# Tuning a minibinder to a histidine phosphatase surface

The site posed a problem of mixed chemistry: exposed tryptophan, leucine and isoleucine side chains lay among acidic and basic residues. A binder had to cover the greasy surface without burying an unpaired charge. The target was a histidine phosphatase family protein, or possibly one domain of it, from an unclassified Shimia.

Target sequence: MPRAIYLTHPEVNVDPNVAVPDWGLNDIGQTRVAALVARFSGGGWQVASSTERKALEMAWPLAACLGQAPVSIRHDLGENDRSSTGFLKDSAFQAAANAFFGASDVSYNGWERAVDAQARIVGAVQDLISDCSNDNLVICGHGGVGTLLYCALAGVPIDRQWDQKGGGHWFEFDTRTLTPENHWQPMETLVLN

The starting minibinder had 63 residues and met the target through an N-terminal loop and two helices.

Starting sequence: MKKRKFDYYSREKNEKLIKKTLKRIYEILKEMGLSEEKIEEIIKKEAEYLYNELKEYEEEKKK

Co-folded model of the target and the binder:
Amino acid sequence: MPRAIYLTHPEVNVDPNVAVPDWGLNDIGQTRVAALVARFSGGGWQVASSTERKALEMAWPLAACLGQAPVSIRHDLGENDRSSTGFLKDSAFQAAANAFFGASDVSYNGWERAVDAQARIVGAVQDLISDCSNDNLVICGHGGVGTLLYCALAGVPIDRQWDQKGGGHWFEFDTRTLTPENHWQPMETLVLN
Amino acid sequence: MKKRKFDYYSREKNEKLIKKTLKRIYEILKEMGLSEEKIEEIIKKEAEYLYNELKEYEEEKKK
């Protein structure tokens, strides 16, 4: 039975002078990806990614390890659109994220609404499963929309309590029942047979 | 109806996104130490994939 893994990018270089989709993995994030790739020994995996640099930097080493097929790159796998507010510092970002999850049908200062981002990520994942029905699937993505996906698959209301504790986390879900097998785990526990 | 894979705004924005994505991929593959020949092969395949997806998206949009 094909496995489906949603995997979030690890640590990034935060740079207020660079657009968020162009942020790359920092040295810690790169090291965590290299360790994951070194543990990978299986075949029959299709790799998918958003168009954002941090996700692609995780996806391509994984795909190279597989020696295979084009990465399935989709813009609709991207993080919730928060470009309307630009870079938000620490507590301002936390307040925005709390509002985003807490009032899921309301746009926080022009951000994509959480309900819209959820519908988008669920649809994108369903398309990937349909396209990759005979292969195991690993989706290189983002914590915000990944948490929204988890909420949808688990059948719970959108709530920040389900958010990952940090970047570089994964959960597995059943592609036939569309139900999660686990909640966020650190990528260091992931085994890709 | 299939879920959209591209930005709703314009053809120009979607082409710009594809070009930017291919540039990101090129830079990543170069940093990984792949030969220019292998990088060109990969970029060609990804470009064909992305532009075909855009073409299909635009054809669905006209219906």

All complexes were modeled, and every binding outcome was predicted from them rather than measured. Each variant was compared with the parent sequence, the best design up to that point. Mutations always refer to the binder.

## 1. Lys5→Tyr/Glu31→Lys

Predicted affinity was essentially unchanged, and the parent sequence stayed. In the loop, Tyr5 escaped the like-charge pairing of Lys5 with target Arg74 and lay against target His75 and Asp76. On the first helix, Lys31 gave up both a salt bridge to target Arg53 and an unfavorable approach to target Glu57. Gains and losses may have canceled.

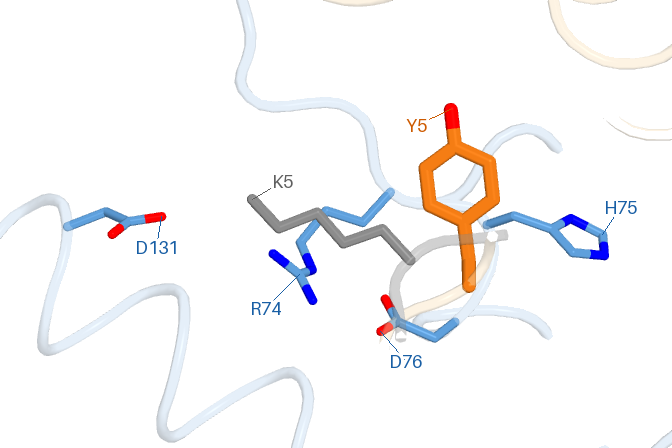
Lys5→Tyr near target Arg74, His75, Asp76 and Asp131, with the old side chain gray, the new one orange and target residues blue. The close-ups each come from a single predicted structure, whose polar contacts are dashed; some don't hold up in repeat predictions, and the text doesn't count them.

## 2. Phe6→Leu/Met32→Leu

This pair brought a large predicted loss and was discarded. Met32, on the first helix, had touched target Trp60 and Pro61, whereas the shorter, branched leucine reached only Pro61. Loop position 6 made no stable contact with either side chain. So small a change in contacts did not fully explain the loss.

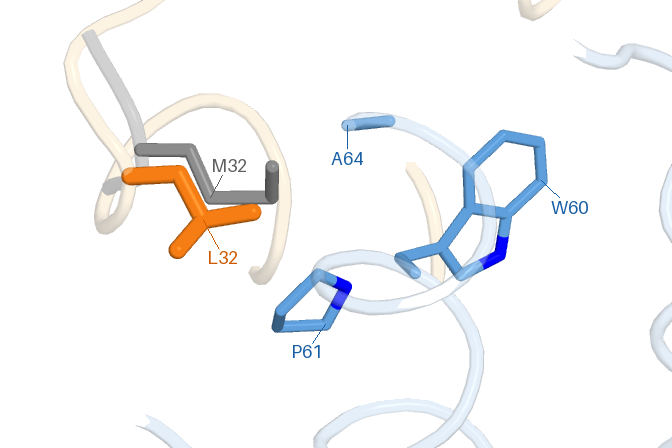
Met32→Leu beside target Trp60, Pro61 and Ala64.

## 3. Lys3→Arg/Arg24→His

Predicted affinity rose, and this variant became the parent sequence. Arg24, on the first helix, had formed a salt bridge with target Asp22 and a hydrogen bond to the target Thr51 backbone. His24 instead hydrogen-bonded to Asp22 and rested against target Arg53, where a largely neutral ring may have fitted better than another positive charge. Arg3 merely grazed target Asp127, though its share of the gain was not isolated.

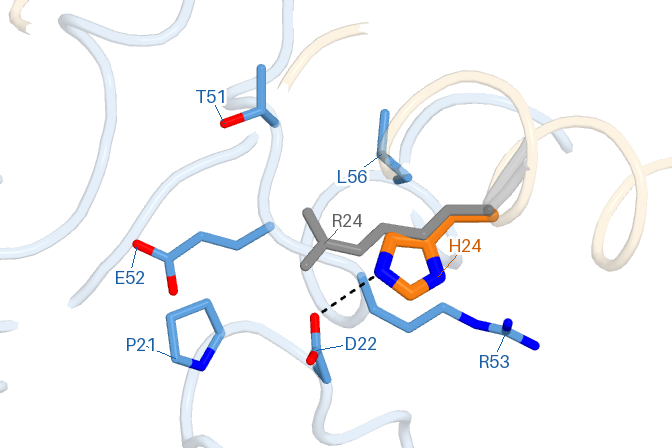
Arg24→His among target Pro21, Asp22, Thr51, Glu52, Arg53 and Leu56.

## 4. Leu17→Gln/Glu27→His

The variant underperformed in silico and was dropped. Both mutations weakened contacts along the first helix. Leu17 had leaned on target His75, which the polar Gln17 only brushed. His27 found no lasting partner in place of the salt bridge from Glu27 to target Arg53. Either change could have been responsible.

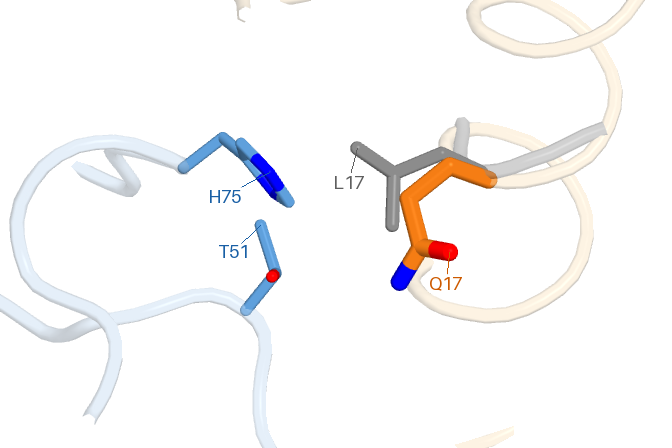
Leu17→Gln near target Thr51 and His75.

## 5. Lys20→Phe/Leu29→Ile

Predicted affinity fell sharply, so neither mutation was kept. Phe20 still touched target Asp22 but could not replace the lysine's salt bridge. Ile29 stayed on target Trp60, while nearby binder Met32 lost its target contacts. An uncompensated carboxylate and disturbed packing of the first helix were both plausible causes.

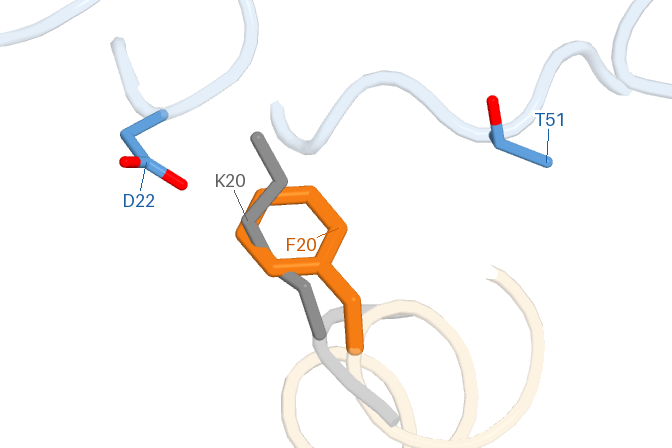
Lys20→Phe near target Asp22 and Thr51.

## 6. Arg4→Ala/Ile42→Met

A predicted gain made this variant the new parent sequence. Ala4 lost the backbone hydrogen bond that Arg4 had made with target Asp76, but binder Asp7 gained contact with target His75. On the second helix, Met42 covered target Trp60 as isoleucine had. A less positive loop or a more flexible side chain on the indole might have helped, but the two effects were not separated.

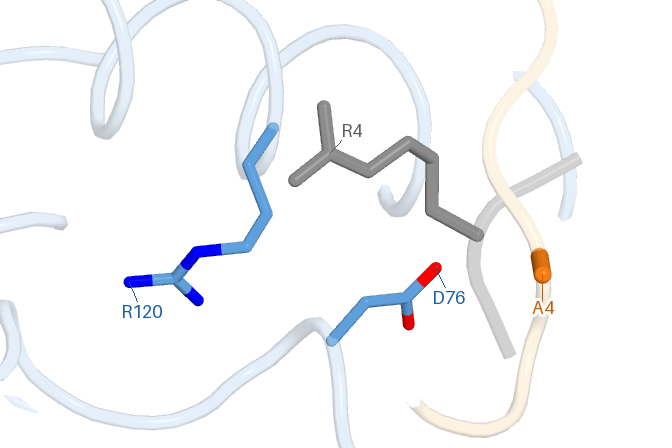
Arg4→Ala near target Asp76 and Arg120.

## 7. Lys5→Asp/Glu46→Gln

Predicted affinity decreased, and the parent sequence was retained. Glu46, on the second helix, had touched target Trp60, Val71 and Ile73 and hydrogen-bonded to the Val71 backbone. Gln46, similar in size but uncharged, kept only Trp60. Asp5 did not pair with target Arg74, and it also lost the backbone hydrogen bond from Lys5 to target His75.

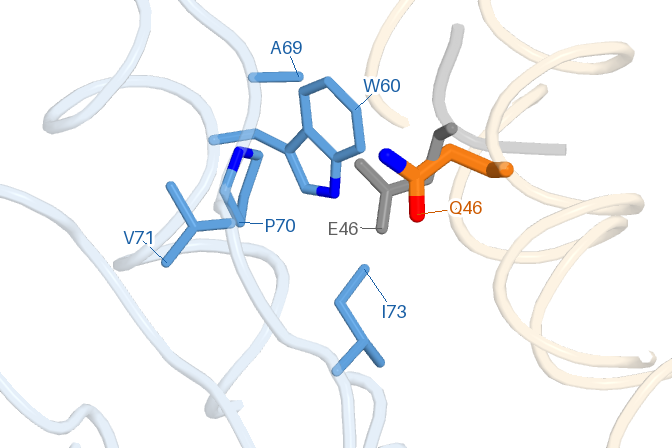
Glu46→Gln beside target Trp60, Ala69, Pro70, Val71 and Ile73.

## 8. Glu27→Asn/Glu46→Met

The predicted loss was large, and the variant was rejected. No reliable binding arrangement emerged, so new contacts could not be read. The mutations removed one carboxylate from each helix: the partner of target Arg53 and the hydrogen-bond acceptor for the target Val71 backbone. Losing both may have left the binder poorly anchored.

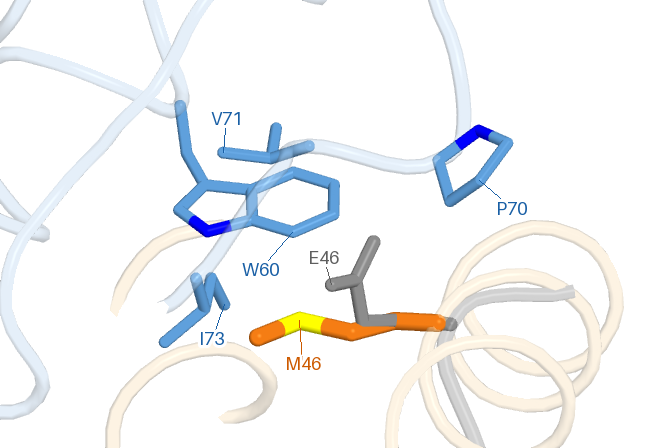
Glu46→Met with target Trp60, Pro70, Val71 and Ile73, the variant laid onto the earlier design's pose.

## 9. Thr21→Val/Ile25→Val

Predicted affinity held roughly level, leaving the parent sequence in place. Val21, close to threonine in shape, kept target Ile73 and traded Leu56 for Thr51. Val25 still reached target Trp60. This stretch of the first helix apparently needed neither the hydroxyl nor isoleucine's extra carbon.

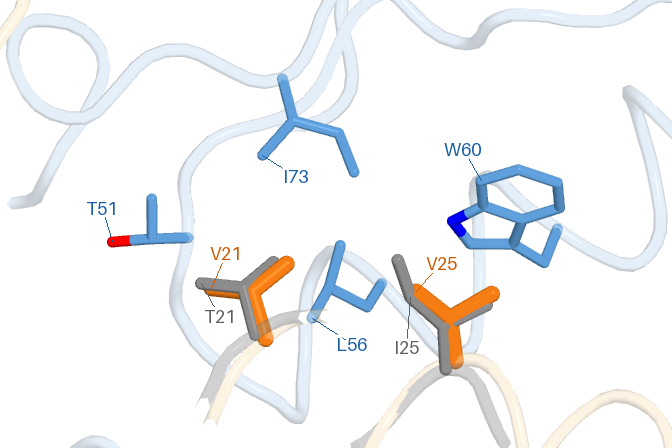
Thr21→Val/Ile25→Val against target Thr51, Leu56, Trp60 and Ile73.

## 10. Lys20→Arg/Glu46→Ile

This variant underperformed badly in silico and was set aside. Arg20 preserved the salt bridge to target Asp22. Ile46 touched only target Trp60 and could not hydrogen-bond through its side chain to target Val71, and the binder shifted. The contacts made position 46 the likelier cause.

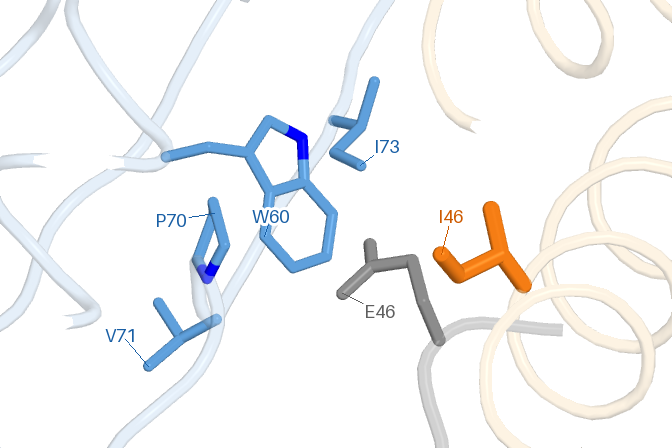
Glu46→Ile beside target Trp60, Pro70, Val71 and Ile73.

## 11. His24→Arg/Glu46→Ile

Predicted affinity decreased steeply, and the parent sequence stood. The binder adopted a different pose. His24 had hydrogen-bonded to target Asp22 and Arg53, whereas Arg24 formed a salt bridge with target Asp27 and hydrogen bonds to target Gln30 and the Leu25 backbone. Ile46 again retained only target Trp60. The new polar contacts evidently did not make up for those lost.

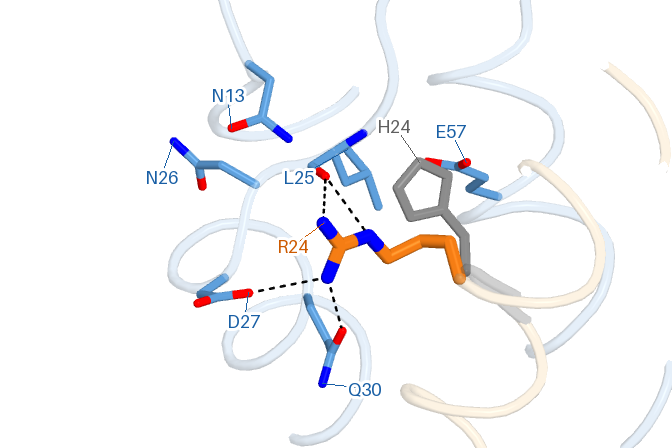
His24→Arg among target Asn13, Leu25, Asn26, Asp27, Gln30 and Glu57, the old binder laid onto the new pose.

## 12. Ala4→Ser/Ile28→Val

A large predicted loss ruled out this pair. Ile28, on the first helix, had nestled against target Arg53, Leu56 and Glu57. Val28, one carbon smaller, held none of them, and the binder slid. Ser4 made no stable contact, but alanine had hardly made any, so lost packing at position 28 seemed the better explanation.

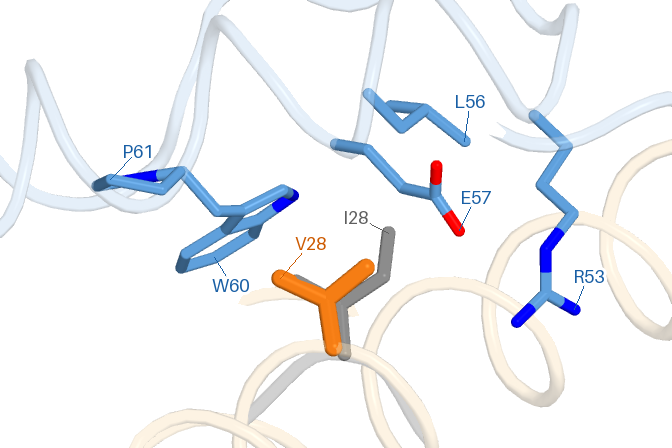
Ile28→Val near target Arg53, Leu56, Glu57, Trp60 and Pro61.

## 13. Ala4→Ser/Tyr49→Gln

There was no clear predicted gain or loss, and the parent sequence remained. On the second helix, Tyr49 had covered target Pro70 and Ser72. Gln49 kept Pro70 and added a hydrogen bond to the target Val71 backbone, perhaps offsetting the missing ring. Ser4 again lacked a partner, and its tolerance here pointed further to Val28 as the problem in variant 12.

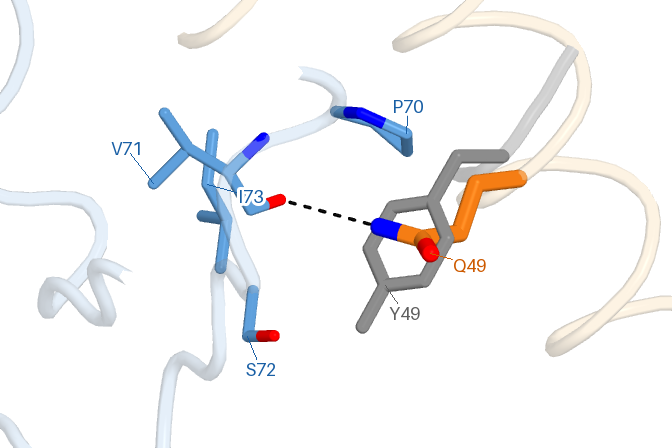
Tyr49→Gln along target Pro70, Val71, Ser72 and Ile73.

## 14. Arg3→Glu/Thr21→Gln

Predicted affinity fell, and the mutations were not carried forward. Glu3 lost the arginine's contact with target Gly123 and only skimmed target Asp76, a like charge. Gln21 barely reached target Leu56 and Ile73, against which threonine had packed. Since valine had been tolerated, position 21 may have preferred a compact, branched side chain.

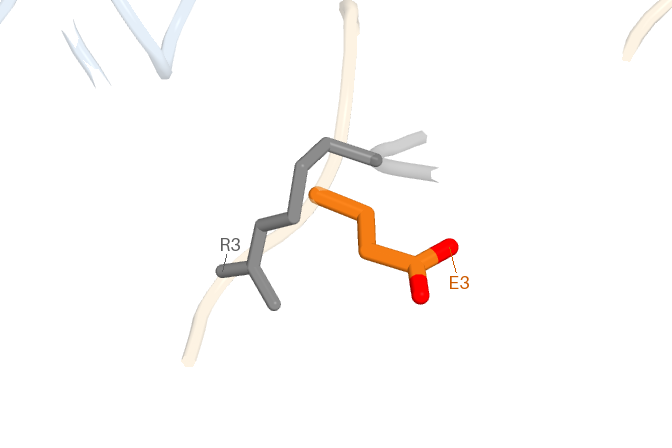
Arg3→Glu, the old binder laid onto the new pose, with no target residue close enough to be drawn.

## 15. Lys5→Phe/Glu46→Asp

The variant underperformed by a wide margin in silico and was discarded. Phe5 lay on target His75 but lost the backbone hydrogen bond to it. Asp46 kept the negative charge yet touched only target Trp60, apparently too short to reach the Val71 backbone. The earlier tolerance of Tyr5 suggested that position 46 was the main cause.

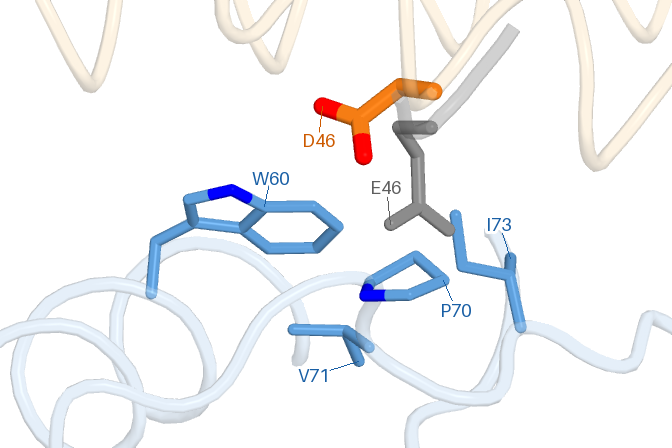
Glu46→Asp beside target Trp60, Pro70, Val71 and Ile73.

## What the predictions favored

The best design was variant 6, which carried Lys3→Arg/Arg4→Ala/Arg24→His/Ile42→Met. It outperformed the starting design in silico, and its interface was modeled with confidence.

Final sequence: MKRAKFDYYSREKNEKLIKKTLKHIYEILKEMGLSEEKIEEMIKKEAEYLYNELKEYEEEKKK

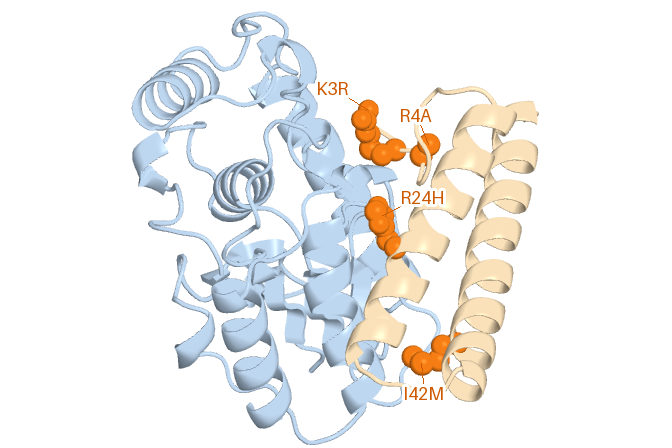
The final complex, with the target pale blue, the binder pale orange and side chains that differ from the start as orange spheres.

The predictions favored nonpolar binder residues at 25, 29, 32 and 42 around target Trp60 and Pro61, a full-length isoleucine at 28 against target Leu56, and a compact residue at 21 against target Ile73. Around this core, they favored a positive side chain at 20 for target Asp22, histidine at 24 between target Asp22 and Arg53, and glutamate at 27 for target Arg53. Glutamate at 46, reaching the target Val71 backbone, was the most consistent preference: every variant that replaced it lost predicted affinity, although each carried a second mutation.

Binder positions 31 and 49 appeared more forgiving, as did the choice of alanine or serine at 4. The models argued against shortening Ile28, swapping Met32 for leucine, placing glutamine at 17 or 21, and exchanging the charged anchors at 20, 27 and 46 for uncharged side chains.